# Mutating a minibinder against a TIGR03067 domain-containing protein

The target is a TIGR03067 domain-containing protein from a Gemmatimonadota bacterium.

Target sequence: MPARAPVLAASLLTASLLSCAGRANPLLGEWVSVGSEDTRMTYIFEDGGRARWILELSEGPDTFEVAYEARYGSAPIELDVGPWRSGPLAGQTLYGIVQMQGPDRFRVDFEPANPDGDGSERPATFSEQAVTFVRRVN

Starting binder: RRRRYGLMFLLLVEIAQRRQARARSGESLRRIRRDLVGAVRFFMPSASDDEVNDIVDEILEEAA

A model of the two together, with the target as the first chain:
């Protein structure tokens, strides 16, 4: 939340840079998966490295609260999700890649690592399992 | 021998565990399987029916 009476109120003319080029966290906010009528995934990325992932199936939603870190200086963007606090992923971090497709669209891929590997494998390229998300308009 | 599928597999194992804890009948277990099949198809839209069923079996085995 910006300050209540920001010193730079007159810089609203530059606020457009904040929404586009000035974003320190392009993934911040709420995003909904595209492609399926029967299954929806919602990602909510918050400041402070916290996220909520909601998978909605026909019998109801399941919500996961996770930590995340995104490194925007890489191409593709590197996205680490974890460590999980409980469940089968407790103590684990999963490694993915993200490509922004404009400010309101991205694709992400967490293609499973080789089960014989050390579990630190990040996909090098996007696979057919990549999921596209669009920003939910607030 | 288990396959390790990053986020999708482990999320679906946790979902299966949560729902099995609430299950009260064989019909509930069939609904759990149906939802898992739908979820695997969402994450792996090119997977064959056999691949989807194999993955769901692995999820349920891990969740047990």
């Amino acid at each position: 939340m910006p300050a209540r009476a920001p010193v730079l109120a007159a810089s609203l003319l530059t606020a457009s840079l904040l929404s586009c080029a000035g974003r320190a966290n392009p993934l911040l906010g709420e995003w909904v998966s595209v492609g399926s009528e029967d299954t929806r995934m919602t990602y909510i990325f918050e400041d402070g490295g916290r996220a909520r992932w909601i998978l909605e199936l026909s019998e109801g939603p399941d919500t996961f609260e996770v930590a995340y870190e995104a490194r925007y200086g890489s191409a593709p963007i590197e996205l680490d999700v974890g460590p999980w606090r409980s469940g089968p992923l407790a103590g684990q971090t999963l490694y993915g890649i993200v490509q922004m497709q404009g400010p309101d669209r991205f694709r992400v891929d967490f293609e499973p690592a080789n089960p014989d590997g050390d579990g630190s494998e990040r996909p090098a390229t996007f696979s057919e399992q990549a999921v596209t998300f669009v920003r939910r308009v607030n | 021998r288990r396959r390790r599928y990053g986020l999708m597999f482990l999320l679906l194992v946790e979902i299966a565990q949560r729902r099995q804890a609430r299950a009260r009948s064989g019909e509930s277990l069939r609904r759990i399987r149906r939802d898992l099949v739908g979820a695997v198809r969402f994450f792996m839209p090119s997977a064959s029916d056999d691949e989807v069923n194999d993955i769901v079996d692995e999820i349920l085995e891990e969740a047990a």

All structures and binding outcomes here are computed, and none has been measured experimentally.

## Helix 1 and the target's hydrophobic surface

Does Leu10→Ile/Arg31→Lys compromise the binder's recognition of the target?

Prediction: No, recognition is essentially unaffected. In helix 1, Ile10 keeps leucine's contact with target Leu89 and also reaches Leu94. In helix 2, Lys31 still lies against target Glu59 but lacks arginine's salt bridge. Both swaps conserve side-chain character, which may explain the tie. The starting design remains the running best.

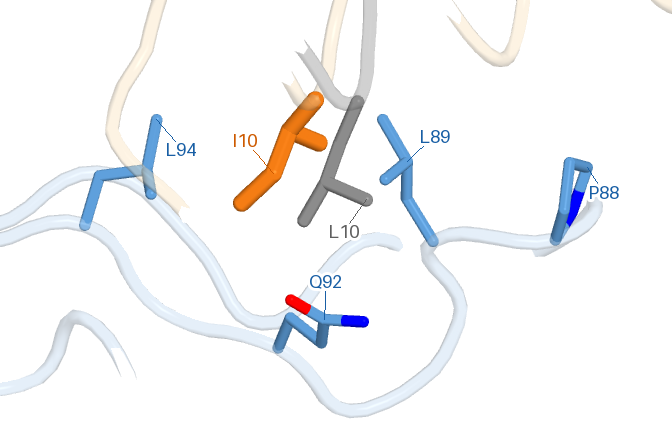
Leu10→Ile beside target Leu89 and Leu94, with the old side chain gray, the new one orange and target residues blue. In every panel, a dashed line is a polar contact in that particular model; only those that persist from model to model count as bonds in the text.

How does Met8→Gln look for binding?

Prediction: Promising, as binding improves. Neither residue at this helix 1 position touches the target consistently, so direct contacts do not explain the gain. Nearby, binder Leu11 picks up target Trp53, Trp84 and Leu89, suggesting that the helix settles differently. Gln8 is carried forward.

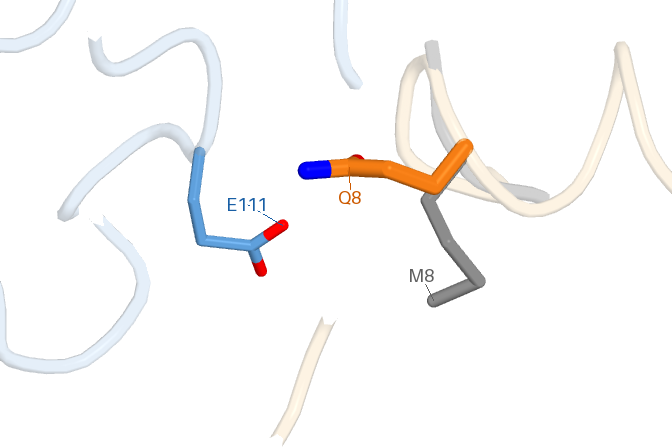
Met8→Gln with target Glu111.

Is the Arg4→Lys/Leu7→Trp mutant predicted to strengthen or weaken binding?

Prediction: It should strengthen it. In the running best, binder Leu7 contacts only target Leu94. Trp7 spans Trp53, Leu94 and Phe110, a hydrophobic patch that plausibly suits a broad aromatic ring. Lys4, in the binder's opening loop, grazes target Pro115 and Asp116, where arginine has no lasting contact. Binder Leu11 loses Trp53, and binder Ser46 loses a hydrogen bond to target Glu128. Tryptophan is the likelier contributor, but it is not tested alone. Both mutations are kept.

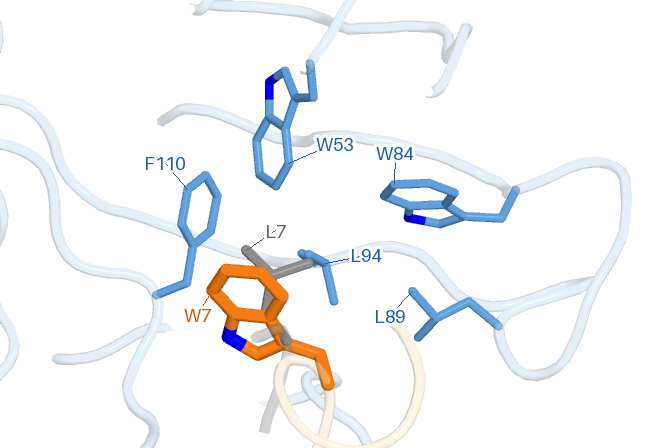
Leu7→Trp among target Trp53, Leu94 and Phe110.

## Around the target's Leu55–Phe64 hairpin

Does Leu12→Met/Glu14→Asp/Gln17→Asp/Arg19→Glu in helix 1 compromise recognition?

Prediction: Yes, recognition suffers. Binder Arg19 forms a salt bridge with target Asp62 and a hydrogen bond to the Gly60 backbone. Glu19 loses both and rests against Leu57, although binder Arg18 now pairs with Asp62. Asp14 retains contact with target Phe64 and Pro88, while Met12 and Asp17 give up faint contacts with Leu55 and Pro88, respectively. Reversing a charge beside an acidic hairpin is a plausible cause, though unproven among these mutations. The mutant is dropped.

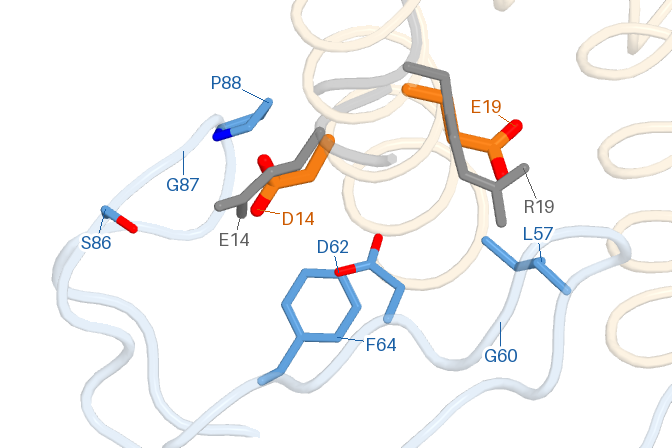
Glu14→Asp and Arg19→Glu with target Leu57, Gly60, Asp62, Phe64 and Pro88.

How does Gly6→Asn/Val13→Asp/Asp35→Glu/Phe43→Tyr look for binding?

Prediction: Very poor; binding deteriorates sharply, and the binder can no longer be placed reliably. Only the old contacts offer clues. Binder Val13 rests on target Pro88, a nonpolar contact that a carboxylate would probably suit badly. Binder Asp35, in helix 2, hydrogen-bonds to the Ser58 side chain and the backbone of Ser58 and Glu59, an arrangement that may depend on its length. Binder Gly6 and Phe43 touch the target only lightly. No single cause can be assigned, and the running best stands.

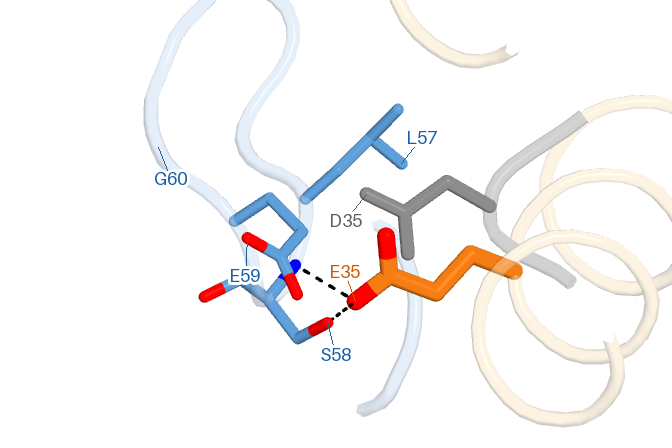
Asp35→Glu at the target loop from Leu57 to Gly60.

Is the Gln8→Arg/Ile15→Val mutant expected to bind more strongly or more weakly?

Prediction: Neither; binding stays about the same. Binder Gln8, which in the running best hydrogen-bonds to target Glu111, gives way to an arginine that forms a salt bridge there. Val15, in helix 1, keeps isoleucine's contacts with target Asp62 and Phe64 but loses Leu55. A slightly smaller branched side chain seems tolerated. This mutant is not adopted.

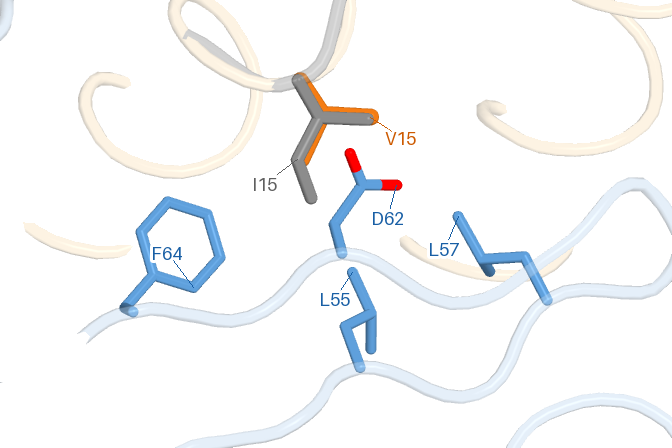
Ile15→Val with target Leu55, Asp62 and Phe64.

Does Tyr5→Trp/Ile15→Tyr/Arg18→Ile/Arg34→Tyr compromise recognition?

Prediction: Yes, severely. Tyr15 contacts target Leu57 and Asp62, leaving the Leu55 and Phe64 surface that isoleucine covers. Ile18 loses arginine's hydrogen bond to the target Thr63 backbone and its contact with Phe64. Tyr34, in helix 2, forfeits a salt bridge to target Glu59, and Trp5 loses a glancing contact with Pro115. Removing two arginines beside an acidic surface while adding bulk at position 15 could account for the decline. The mutant is discarded.

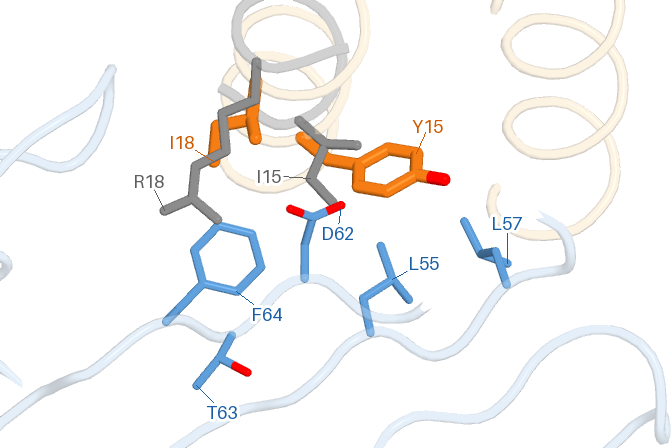
Ile15→Tyr and Arg18→Ile with target Leu55, Leu57, Asp62, Thr63 and Phe64.

## The binder's N-terminal loop

How does Arg3→Asp look for binding?

Prediction: Unremarkable, with binding about unchanged. Binder Arg3 only brushes target Pro115, and Asp3 only brushes Ala113. The position is probably too peripheral for even a charge reversal to matter. Arg3 stays.

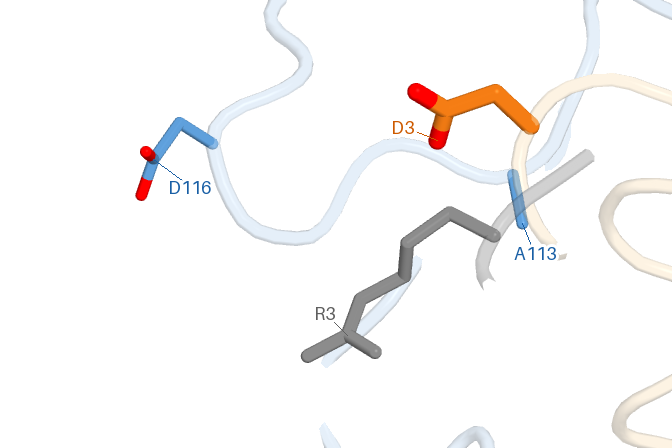
Arg3→Asp near target Ala113 and Asp116.

## The central interface and its polar edges

Is the Leu11→Phe/Ile15→Val/Gly38→Ser/Ser46→Glu mutant predicted to strengthen or weaken binding?

Prediction: It is expected to strengthen it. In helix 1, Phe11 keeps leucine's contacts with target Phe64 and Trp84, gives up Leu89, and reaches Met41 and Leu55. Val15 contacts Leu55 and Phe64 but loses Asp62. The larger ring and the smaller residue a turn away may share this hydrophobic surface well.

In helix 2, where glycine only skims target Thr39, binder Ser38 hydrogen-bonds to Thr39 and to the backbone of target Asp38. In the following loop, Glu46 hydrogen-bonds to target Gln129 where serine makes no consistent contact, though it approaches the like-charged Glu128. Binder Gln8 also bonds to Gln129, and binder Glu14 trades target Pro88 for Gly87 and a hydrogen bond to Ser86. The credit cannot be divided, and all four mutations enter the running best.

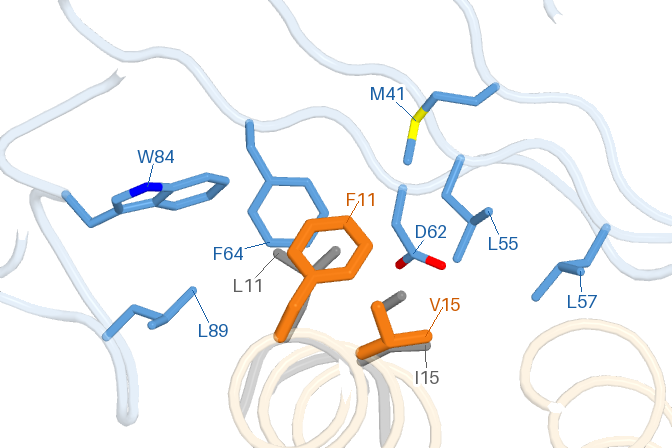
Leu11→Phe and Ile15→Val among target Met41, Leu55, Phe64, Trp84 and Leu89.

Does Gln8→Arg/Val37→Ala compromise recognition?

Prediction: No, recognition holds about level. Arg8 lies against target Gln129 without glutamine's hydrogen bond. Binder position 37, in helix 2, makes no regular contact as either valine or alanine, so trimming it probably costs the interface little. Neither mutation is kept.

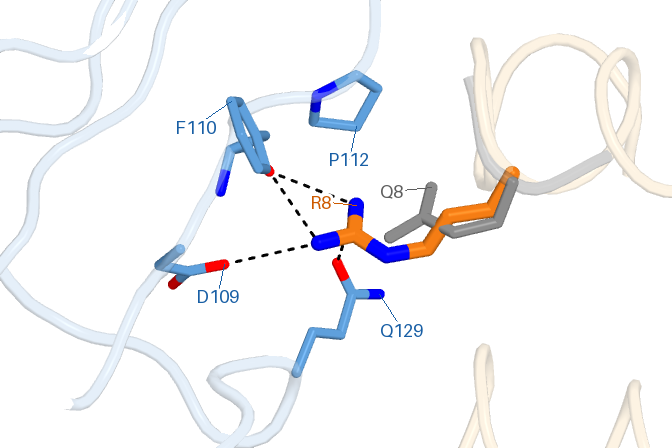
Gln8→Arg near target Phe110, Pro112 and Gln129.

How does Val13→Trp/Glu14→Tyr/Val15→Met/Arg18→His look for binding?

Prediction: Very poor; binding falls steeply, and no dependable bound arrangement emerges. All four original residues in helix 1 engage the target: Val13 at Pro88, Glu14 at Phe64, Ser86 and Gly87, Val15 at Leu55 and Phe64, and Arg18 at Thr63 and Phe64. Enlarging three consecutive side chains may crowd the helix off this surface, and histidine lacks arginine's reach. These remain conjectures, and the running best is unchanged.

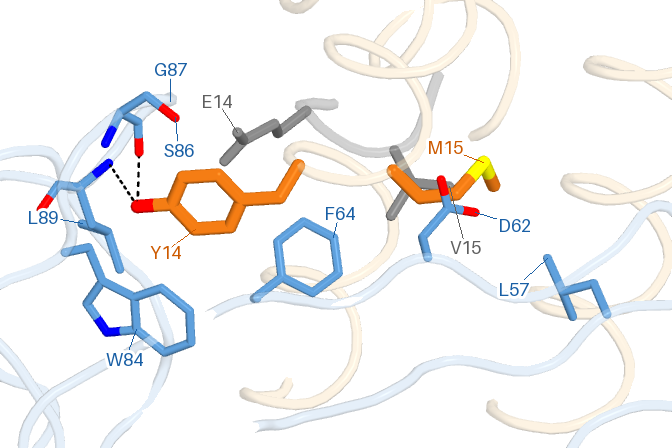
Glu14→Tyr and Val15→Met with target Asp62, Phe64, Ser86 and Gly87.

Is the Phe11→Met/Glu14→Leu/Val15→Ala/Arg31→Leu mutant expected to bind more strongly or more weakly?

Prediction: Much more weakly. The binder shifts on the target. Met11 retains target Phe64 and Trp84 and gains Trp53, but loses Met41 and Leu55. Ala15 only grazes Leu55 and Asp62. Leu14 moves to Pro88, losing Phe64 and the Ser86 hydrogen bond, while Leu31 still touches Glu59. Shrinking positions 11 and 15 together may leave the hydrophobic center underfilled. The mutant is set aside.

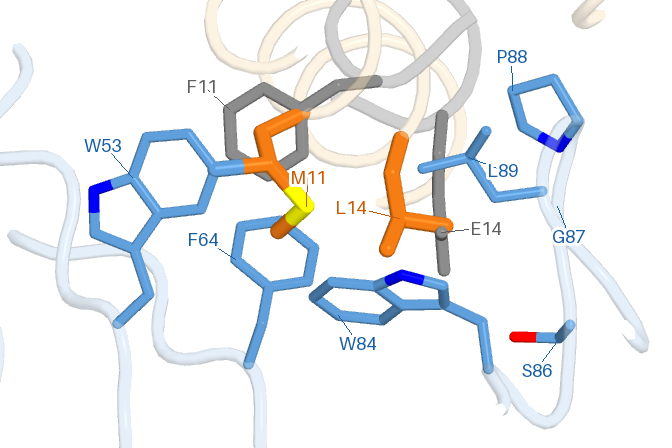
Phe11→Met and Glu14→Leu with target Trp53, Phe64, Trp84, Ser86 and Pro88.

Does Gln8→Arg/Val13→Leu compromise recognition?

Prediction: No, recognition is much as before. Arg8 exchanges the hydrogen bond to target Gln129 for simple contact and forms a salt bridge with Glu111. Leu13 rests on target Pro88 just as valine does, suggesting that this site accepts a modestly larger aliphatic group. The running best is retained.

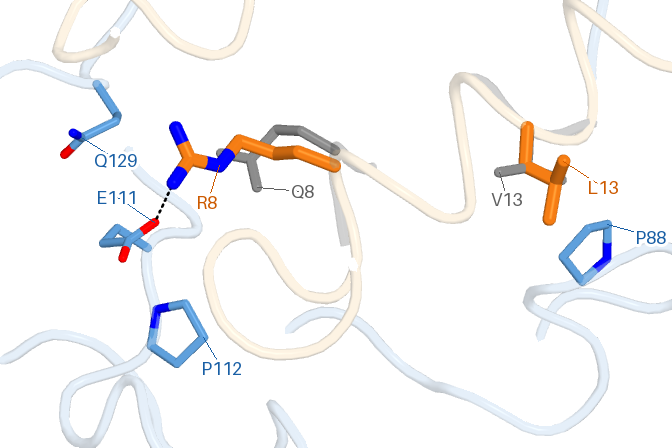
Gln8→Arg and Val13→Leu with target Pro88, Glu111 and Gln129.

How does Gln8→Arg alone look for binding?

Prediction: Unremarkable; binding hardly changes. The salt bridge with target Glu111 forms again, but the Gln129 hydrogen bond is lost. Binder Phe11 trades target Leu55 for Leu89, and binder Glu14 leaves Ser86 and Gly87 for Pro88. Gains and losses may cancel, which would explain why an added salt bridge brings no net benefit. Gln8 stays.

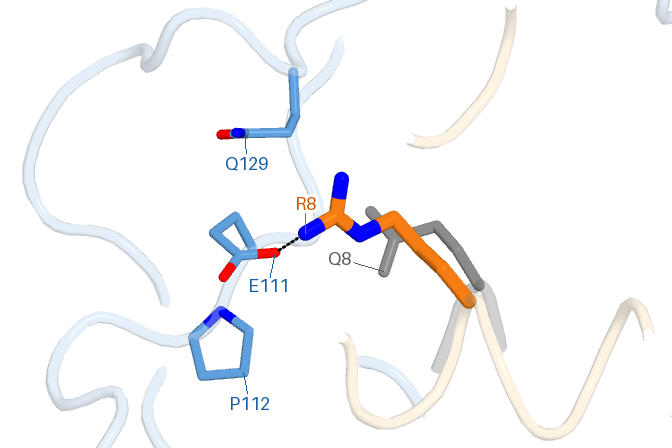
Gln8→Arg with target Glu111, Pro112 and Gln129.

Is the Phe11→Tyr/Glu14→Tyr/Asp35→Glu/Glu46→Gln mutant predicted to strengthen or weaken binding?

Prediction: It should weaken it greatly. Tyr11 loses target Met41 but gains Trp53 and Leu89, bringing a hydroxyl into hydrophobic surroundings. Tyr14 keeps Phe64 and Gly87 but loses the Ser86 hydrogen bond. Glu35 preserves aspartate's hydrogen bonds, yet leaves target Leu57 and brings its charge close to Glu59. Gln46 loses the bond to target Gln129. Charge repulsion and poorly satisfied polar groups may outweigh the ample packing. The mutant is not carried forward.

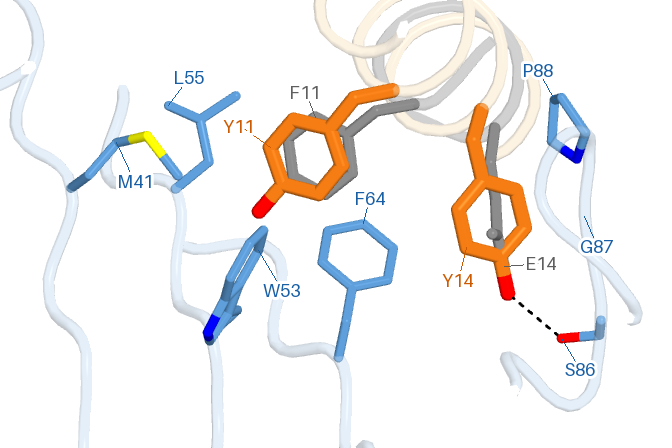
Phe11→Tyr and Glu14→Tyr among target Met41, Trp53, Leu55, Phe64, Ser86 and Pro88.

## Along helix 2

Does Arg33→His compromise recognition?

Prediction: No, recognition is essentially unaffected. Neither side chain at binder position 33 engages the target consistently, which probably explains the indifference. Arg33 stays.

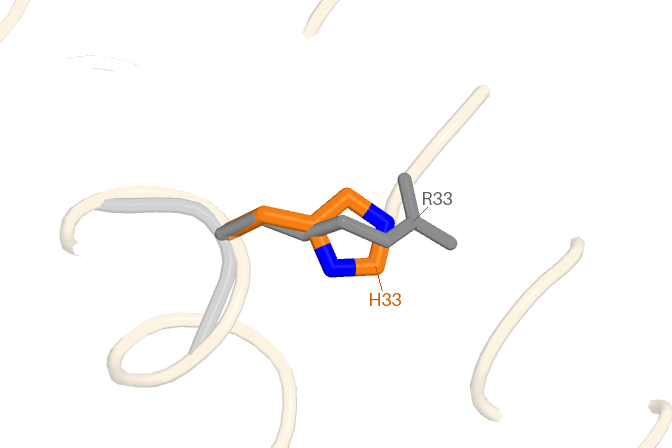
Arg33→His, with no target residue near enough to be drawn.

## What the predictions favor

The best design overall carries Arg4→Lys/Leu7→Trp/Met8→Gln/Leu11→Phe/Ile15→Val/Gly38→Ser/Ser46→Glu. It is predicted to bind far better than the starting design, with a confidently modelled interface.

Final binder: RRRKYGWQFLFLVEVAQRRQARARSGESLRRIRRDLVSAVRFFMPEASDDEVNDIVDEILEEAA

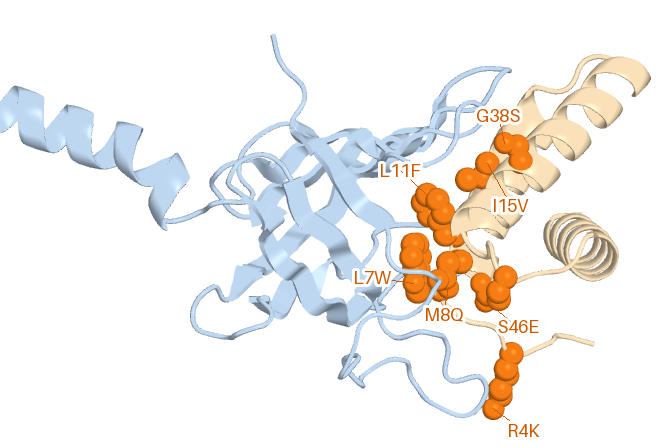
The final complex, with the target pale blue, the binder pale orange and side chains that differ from the start as orange spheres.

The predictions favor a hydrophobic face on binder helix 1. Trp7 covers target Trp53, Leu94 and Phe110, while Phe11 covers Met41, Leu55, Phe64 and Trp84. Aliphatic residues suit binder positions 10 and 13 beside target Pro88 and Leu89, and valine or isoleucine suits position 15. From helix 2, binder Phe42 and Phe43 add packing around target Met41.

Around this center, the favored side chains are polar. Binder Arg18 bonds to the target Thr63 backbone, and Arg19 and Arg22 pair with Asp62. The short Asp35 holds the target's Ser58–Glu59 turn. Binder Glu14, Ser38 and Glu46 hydrogen-bond to target Ser86, Thr39 and Gln129, respectively. Glutamine and arginine serve about equally at binder position 8, and positions 3, 33 and 37 tolerate the substitutions tried.

The predictions argue against removing binder arginines beside the acidic hairpin, lengthening Asp35, replacing Glu14, putting a charge at position 13, or crowding or underfilling positions 11 and 15. Each warning comes from mutants with several changes, so the individual costs remain uncertain.